User: The target is the transcriptional repressor DicA from Cyanophyceae.

Target sequence: MAQADVTKFGTPVRPTNLIGPQVRYLRERLGLTQDELAGRLSRYGLELDYVKIGQIENGKRRVIDWELVGFARALGVSVDWLLYGDEGRL

Starting minibinder: PSLFERHLDTFGEFLDAQPKDLEASLRLLERLVALFEEIKEKSDDPYEIESAEEQVSAAADAYEIGERRARAAQ

Predicted starting complex, target first:
Amino acid sequence: MAQADVTKFGTPVRPTNLIGPQVRYLRERLGLTQDELAGRLSRYGLELDYVKIGQIENGKRRVIDWELVGFARALGVSVDWLLYGDEGRL
Amino acid sequence: PSLFERHLDTFGEFLDAQPKDLEASLRLLERLVALFEEIKEKSDDPYEIESAEEQVSAAADAYEIGERRARAAQ
Repeated sequence: MAQADVTKFGTPVRPTNLIGPQVRYLRERLGLTQDELAGRLSRYGLELDYVKIGQIENGKRRVIDWELVGFARALGVSVDWLLYGDEGRL
Repeated sequence: PSLFERHLDTFGEFLDAQPKDLEASLRLLERLVALFEEIKEKSDDPYEIESAEEQVSAAADAYEIGERRARAAQ
């Protein structure tokens, strides 16, 4: 089933961000803690501590466009993969 | 497959090996570096060059952290 759920009334539930699950997946596969990812992200100009990274991973915090680019670079993937997760294409 | 496609596949293999198999991770990191050097020489697409560079950077950081943790756990 697609990642979007619907309410009882058929209206799509819109996630707070699209990238949280992919961020968690890549961070865990790289063997990084959220704090270590925060350190790497700071090199890309993002001031996100481990609390905010956890919020992003759990779909509780929005991600703005330059943050999206920073995550993609820090995790070594394309923006497209980060947004949609696609088996076989990073 | 293109050089860039091989780089992406190798990065995927690195993600599968890291952090539990540091010897495999190192071999894959070395392969990523070698492919990146070929991409720099042969690709005319700035996206491919930049993307491969970031993948090498991410893999190198992850490997260093994993290696440091293995030393600390002895």

All structures and outcomes here are computed predictions, not measurements.

How does the binder fare with Leu8Tyr and Tyr47His together?

Advisor: This variant scores below the start, which stays the running best. Originally, binder Leu8 rests against target Leu90, and binder Tyr47 grazes target Ser78. The variant cannot be placed reliably, and neither swap can be blamed alone.

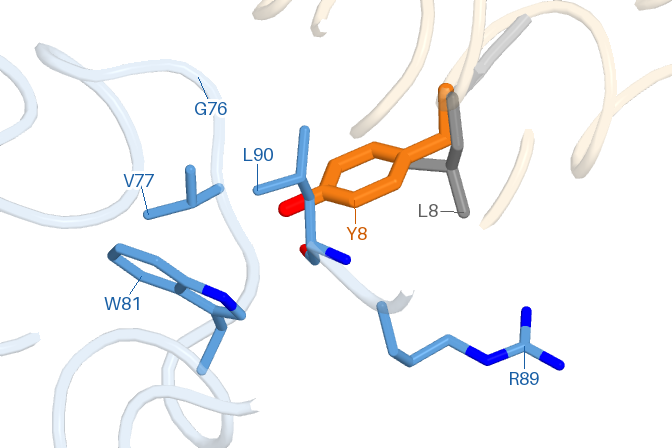
Leu8Tyr overlaid on the earlier pose, with the old side chain gray, the new one orange and target residues, including Trp81 and Leu90, blue. Throughout, dashed lines are the polar contacts of just the one model drawn; the text follows the consensus of the predictions, so the two can differ.

User: What about Glu54Ile?

Advisor: Predicted affinity decreases. Glu54, in the binder's third helix, lies against target Arg73. With isoleucine there is no dependable pose to explain the drop.

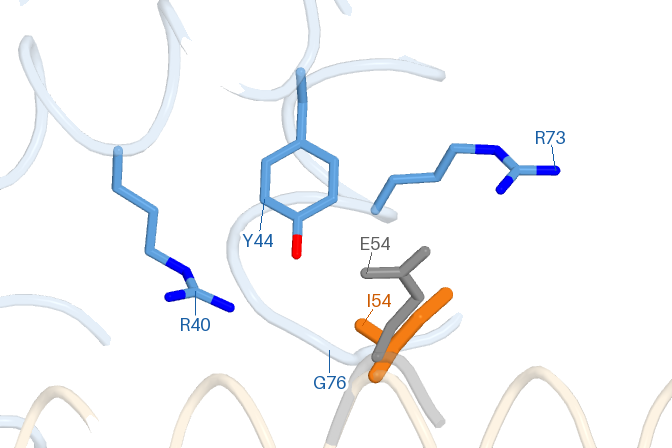
Glu54Ile beside target Arg40, Tyr44 and Arg73.

User: And Phe11Leu with Glu54Leu?

Advisor: The pair scores about level with the start. Binder position 11 loses its contact with target Gly76, while Leu54 keeps target Arg73 and adds Tyr44. A loss and a gain may cancel, but neither swap is isolated or kept.

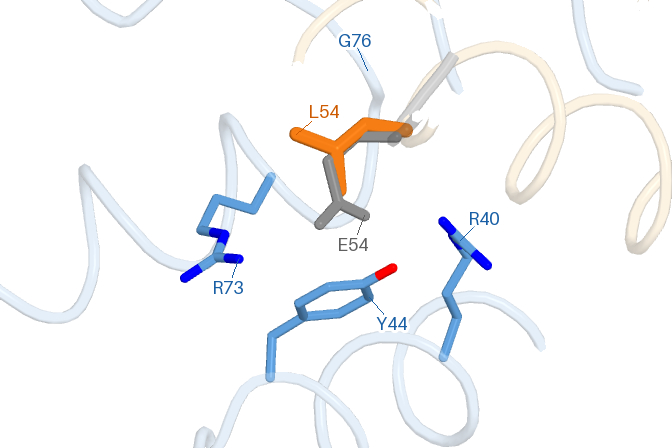
Glu54Leu with target Tyr44 and Arg73.

User: What do Asp61Leu and Ile65Leu do together?

Advisor: They are predicted to diminish binding sharply. In the start, binder Asp61 forms salt bridges with target Arg40 and Arg43, and Ile65 touches target Glu36. The variant has no reliable pose. Removing the acid facing those arginines is a plausible cause, though Ile65Leu may contribute.

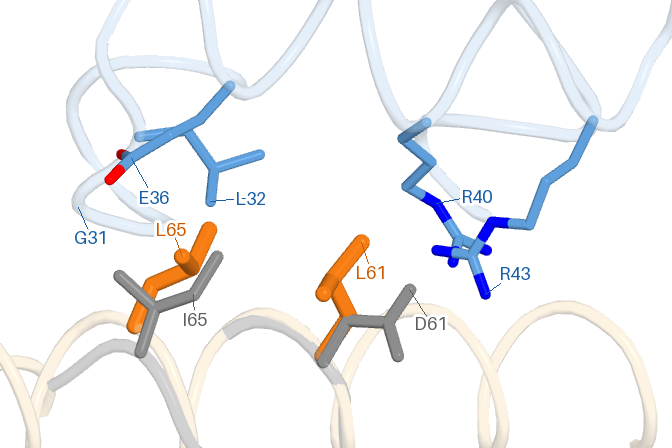
Asp61Leu and Ile65Leu overlaid on the earlier pose, near target Glu36, Arg40 and Arg43.

User: How does Glu54Asn compare?

Advisor: It scores far above the start and becomes the running best. Binder Asn54 still touches target Arg73, now contacts and hydrogen-bonds to target Tyr44, and bonds through its backbone to target Arg40. A short, neutral amide seems to suit this spot, offering side-chain hydrogen bonds that isoleucine and leucine cannot.

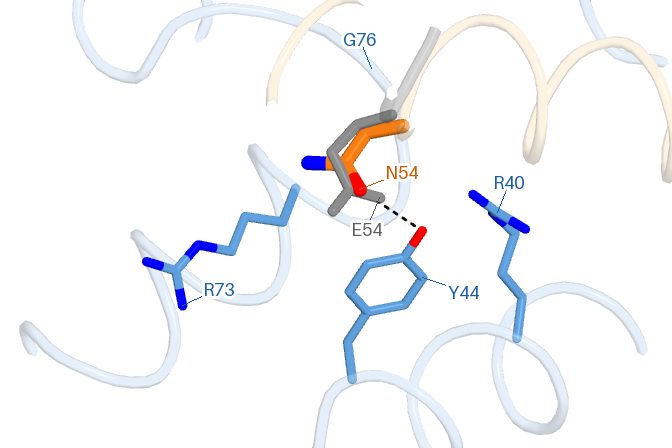
Glu54Asn among target Arg40, Tyr44 and Arg73.

User: With Asn54 in place, what does Leu15Ala do?

Advisor: Predicted affinity decreases steeply. Leu15, in the binder's first helix, nestles against target Arg29 and Leu30, whereas alanine reaches only Arg29. Binder Phe11 and Phe14 pick up contact with Leu30, apparently without replacing leucine's hydrophobic fit.

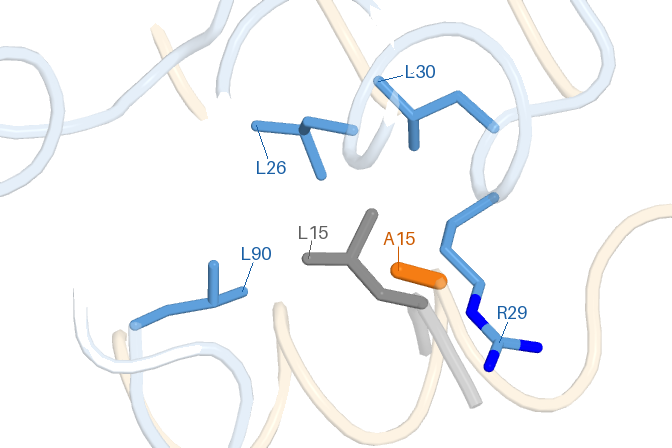
Leu15Ala facing target Arg29 and Leu30.

User: And Leu15Gln?

Advisor: This variant is much less likely to bind, by the model. Leucine's contacts with target Arg29 and Leu30 give way to an uncertain pose. Glutamine has comparable bulk but is polar, suggesting that size alone is insufficient.

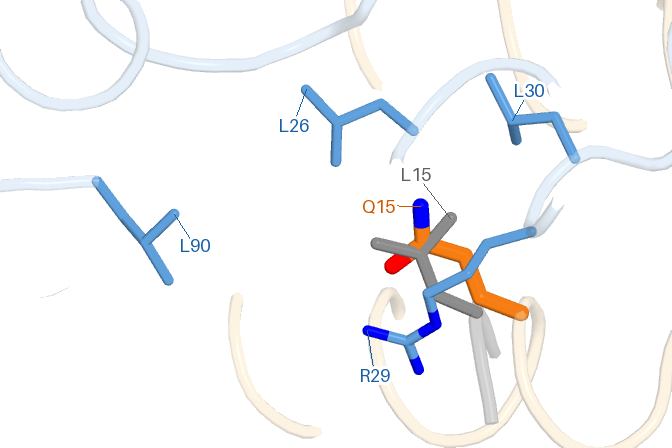
Leu15Gln near target Leu26, Arg29 and Leu30.

User: What happens with Leu8Asn?

Advisor: It is predicted to boost binding and joins Asn54 in the running best. In the binder's first helix, Asn8 only brushes target Leu90, where leucine sat snugly, while binder Gln18 regains contact with target Leu30. Close packing at Leu90 looks dispensable, though these contacts do not clearly explain the gain.

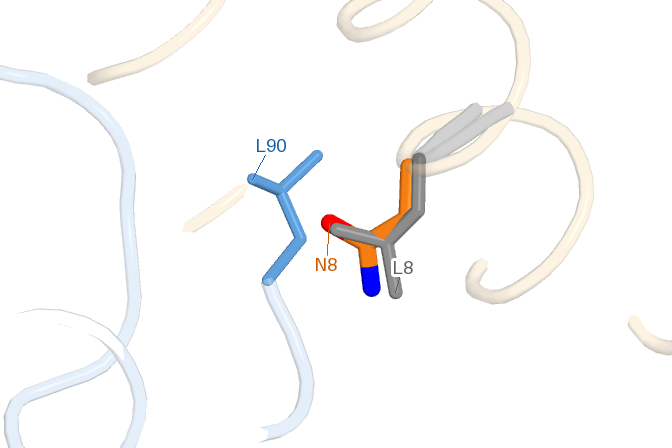
Leu8Asn beside target Leu90.

User: How about Gln18Ser with Glu50Asp?

Advisor: Predicted affinity increases, and both swaps carry forward. In the binder's loop, Gln18 touched target Leu30; Ser18 instead makes hydrogen bonds with target Arg29 that involve both residues' backbones. The backbones of binder Leu15 and Asp16 also bond to Arg29, and binder Pro19 meets target Gly31. On the third helix, Asp50 preserves the salt bridge to target Arg73. Serine may let the loop settle closer, but the credit cannot be divided.

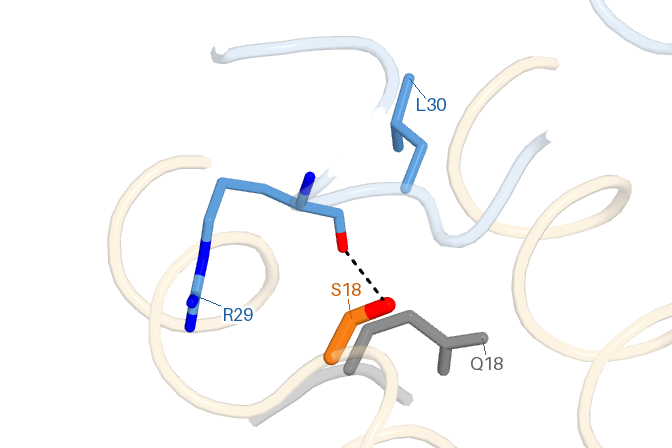
Gln18Ser with target Arg29 and Leu30.

User: What does Tyr47Glu do?

Advisor: Predicted affinity is essentially unchanged, so the running best stands. Binder Tyr47 only skims target Ser78, and glutamate finds no lasting partner, suggesting a peripheral position. Binder Asn8 gains packing and a hydrogen bond with target Leu90, to no evident benefit.

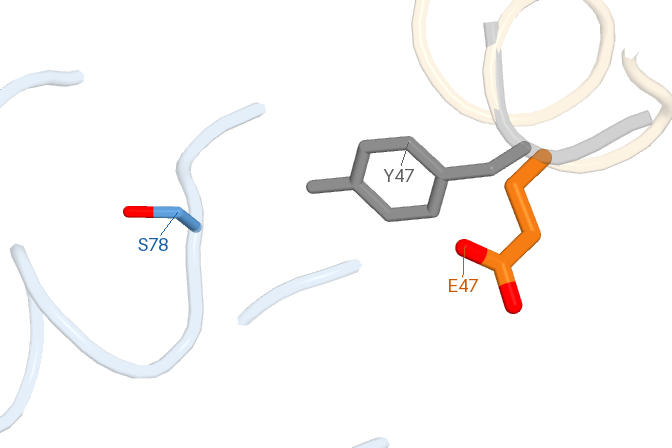
Tyr47Glu near target Ser78.

User: And Leu15Asp?

Advisor: It scores far below the running best. Binder Leu15 contacts target Arg29 and Leu30 and bonds to Arg29 through its backbone, but aspartate yields no trustworthy pose. Even with arginine nearby, a charge is probably costly on this hydrophobic patch.

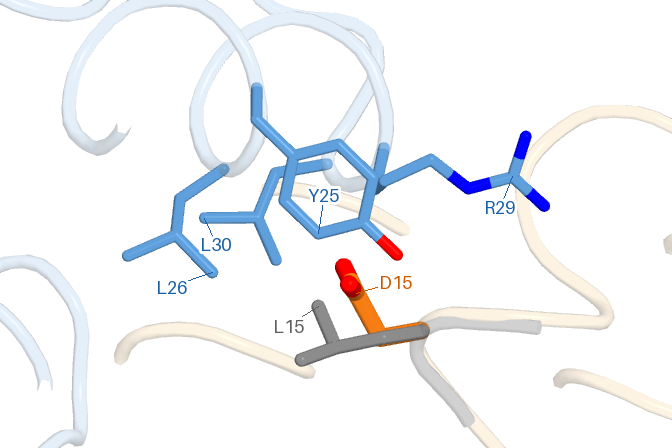
Leu15Asp overlaid on the earlier pose, by target Leu26, Arg29 and Leu30.

User: How does Arg69Lys fare?

Advisor: It is about as likely to bind, by the model, and is not kept. On the binder's third helix, either residue forms a salt bridge with target Glu36 and a hydrogen bond to the backbone of target Gly31. A long, positive side chain appears sufficient.

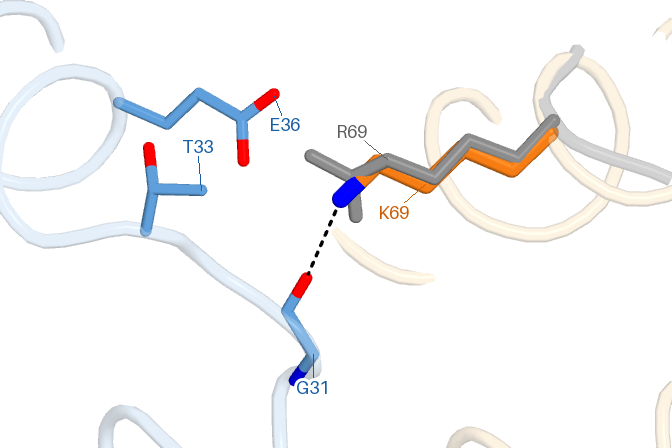
Arg69Lys with target Gly31 and Glu36.

User: What about Gln55Leu?

Advisor: This swap is predicted to diminish binding greatly. Binder Gln55, on the third helix, hydrogen-bonds to the backbone of target Gly76. Leucine's side chain cannot, and hardly reaches it. Binder Asp16 and Ser18 also lose their bonds to target Arg29, so despite new packing by binder Asn8 and Phe11, the amide may be needed to seat the binder.

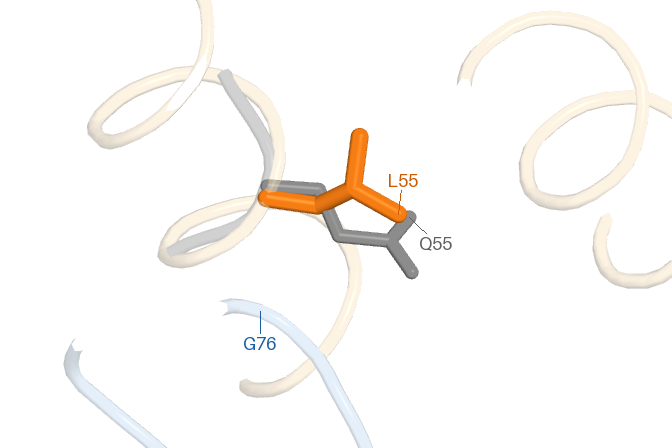
Gln55Leu beside target Gly76.

User: And Leu15Pro?

Advisor: Predicted affinity decreases markedly. No convincing pose replaces leucine's fit against target Arg29 and Leu30. Proline probably sacrifices that packing and may also distort the binder's helix.

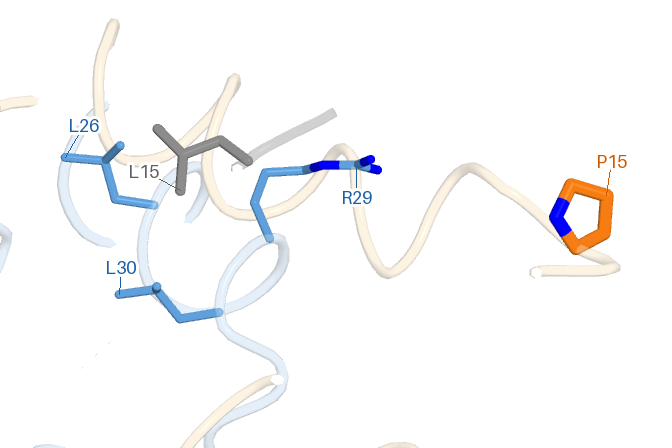
Leu15Pro overlaid on the earlier pose, near target Leu26, Arg29 and Leu30.

User: What comes of Asp16Gln?

Advisor: It scores about the same as the running best, which keeps Asp16. Binder Gln16 retains the backbone bond to target Arg29 and adds a hydrogen bond to target Tyr25. Binder Ala17 bonds to Arg29 as Ser18 lets go, and Phe14 meets target Leu30. The exchanges seem to balance.

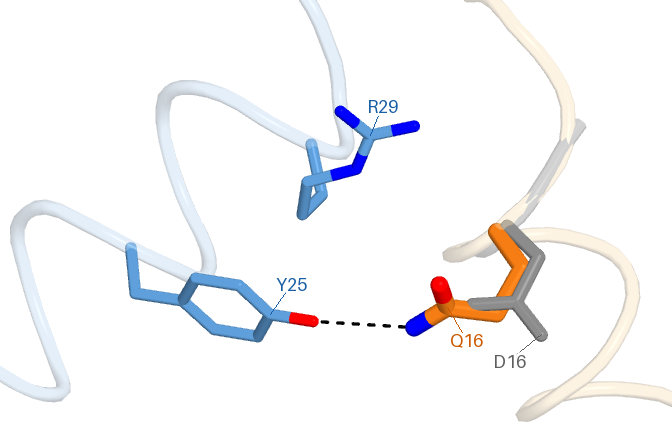
Asp16Gln with target Tyr25 and Arg29.

User: How does Ala58Gln compare?

Advisor: By the model, it is far less likely to bind. Ala58, on the binder's third helix, tucks against target Leu30. Glutamine instead hydrogen-bonds to target Arg40 and the backbone of Ala74. Other bonds appear too, but binder Asn54 loses its Arg40 bond and Tyr44 packing, and Pro19 leaves target Gly31. The extra bulk probably disturbs a close fit.

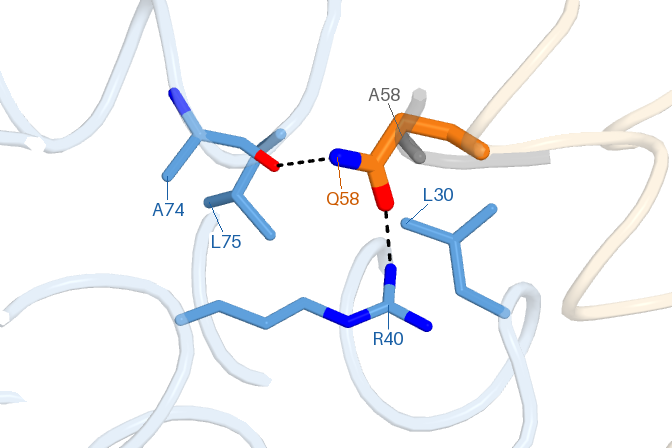
Ala58Gln among target Leu30, Arg40 and Ala74.

User: What does Phe11Ala do?

Advisor: The variant scores far below the running best. Phe11, in the binder's first helix, lies against target Gly76, while alanine holds no stable contact. Leucine also lost that contact, without an overall penalty when paired with Glu54Leu, so hydrophobic bulk may matter beyond touching Gly76.

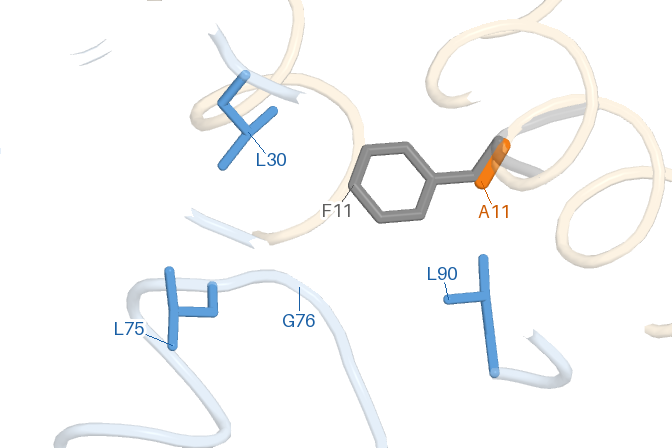
Phe11Ala near target Leu30, Leu75 and Gly76.

User: Which design is best overall?

Advisor: The one carrying Leu8Asn, Gln18Ser, Glu50Asp and Glu54Asn. It scores far above the start, and its interface is confidently predicted.

Its sequence: PSLFERHNDTFGEFLDASPKDLEASLRLLERLVALFEEIKEKSDDPYEIDSAENQVSAAADAYEIGERRARAAQ

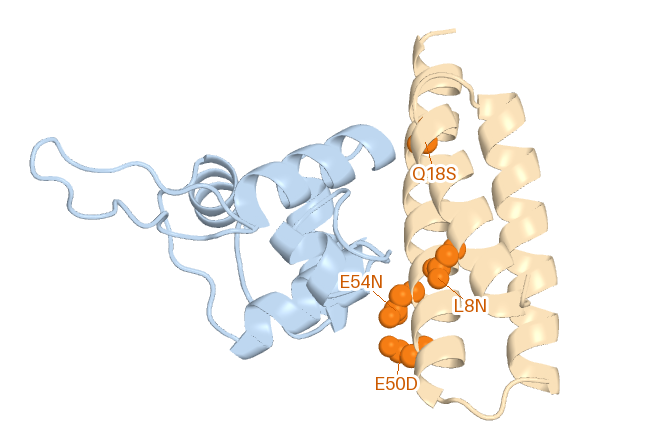
The final complex, with the target pale blue, the binder pale orange and side chains that differ from the start as orange spheres.

User: What does this target want from a binder?

Advisor: The predictions favor hydrophobic packing around target Leu30, supplied by binder Leu15 and the small Ala58 and Ala62, plus a bulky hydrophobe at position 11. They also favor well-placed amides: Asn54 for target Tyr44 and Gln55 for the backbone of target Gly76.

Around these, the best design sets acids at 50 and 61 against target Arg73, Arg40 and Arg43, and a positive residue at 69 against target Glu36. Its backbone at 15, 16 and 18 holds target Arg29.

The predictions disfavor small, polar or proline replacements at 15, alanine at 11, isoleucine at 54, leucine at 55 and paired leucines at 61 and 65. They also favor keeping 58 small, even when a larger side chain offers new hydrogen bonds.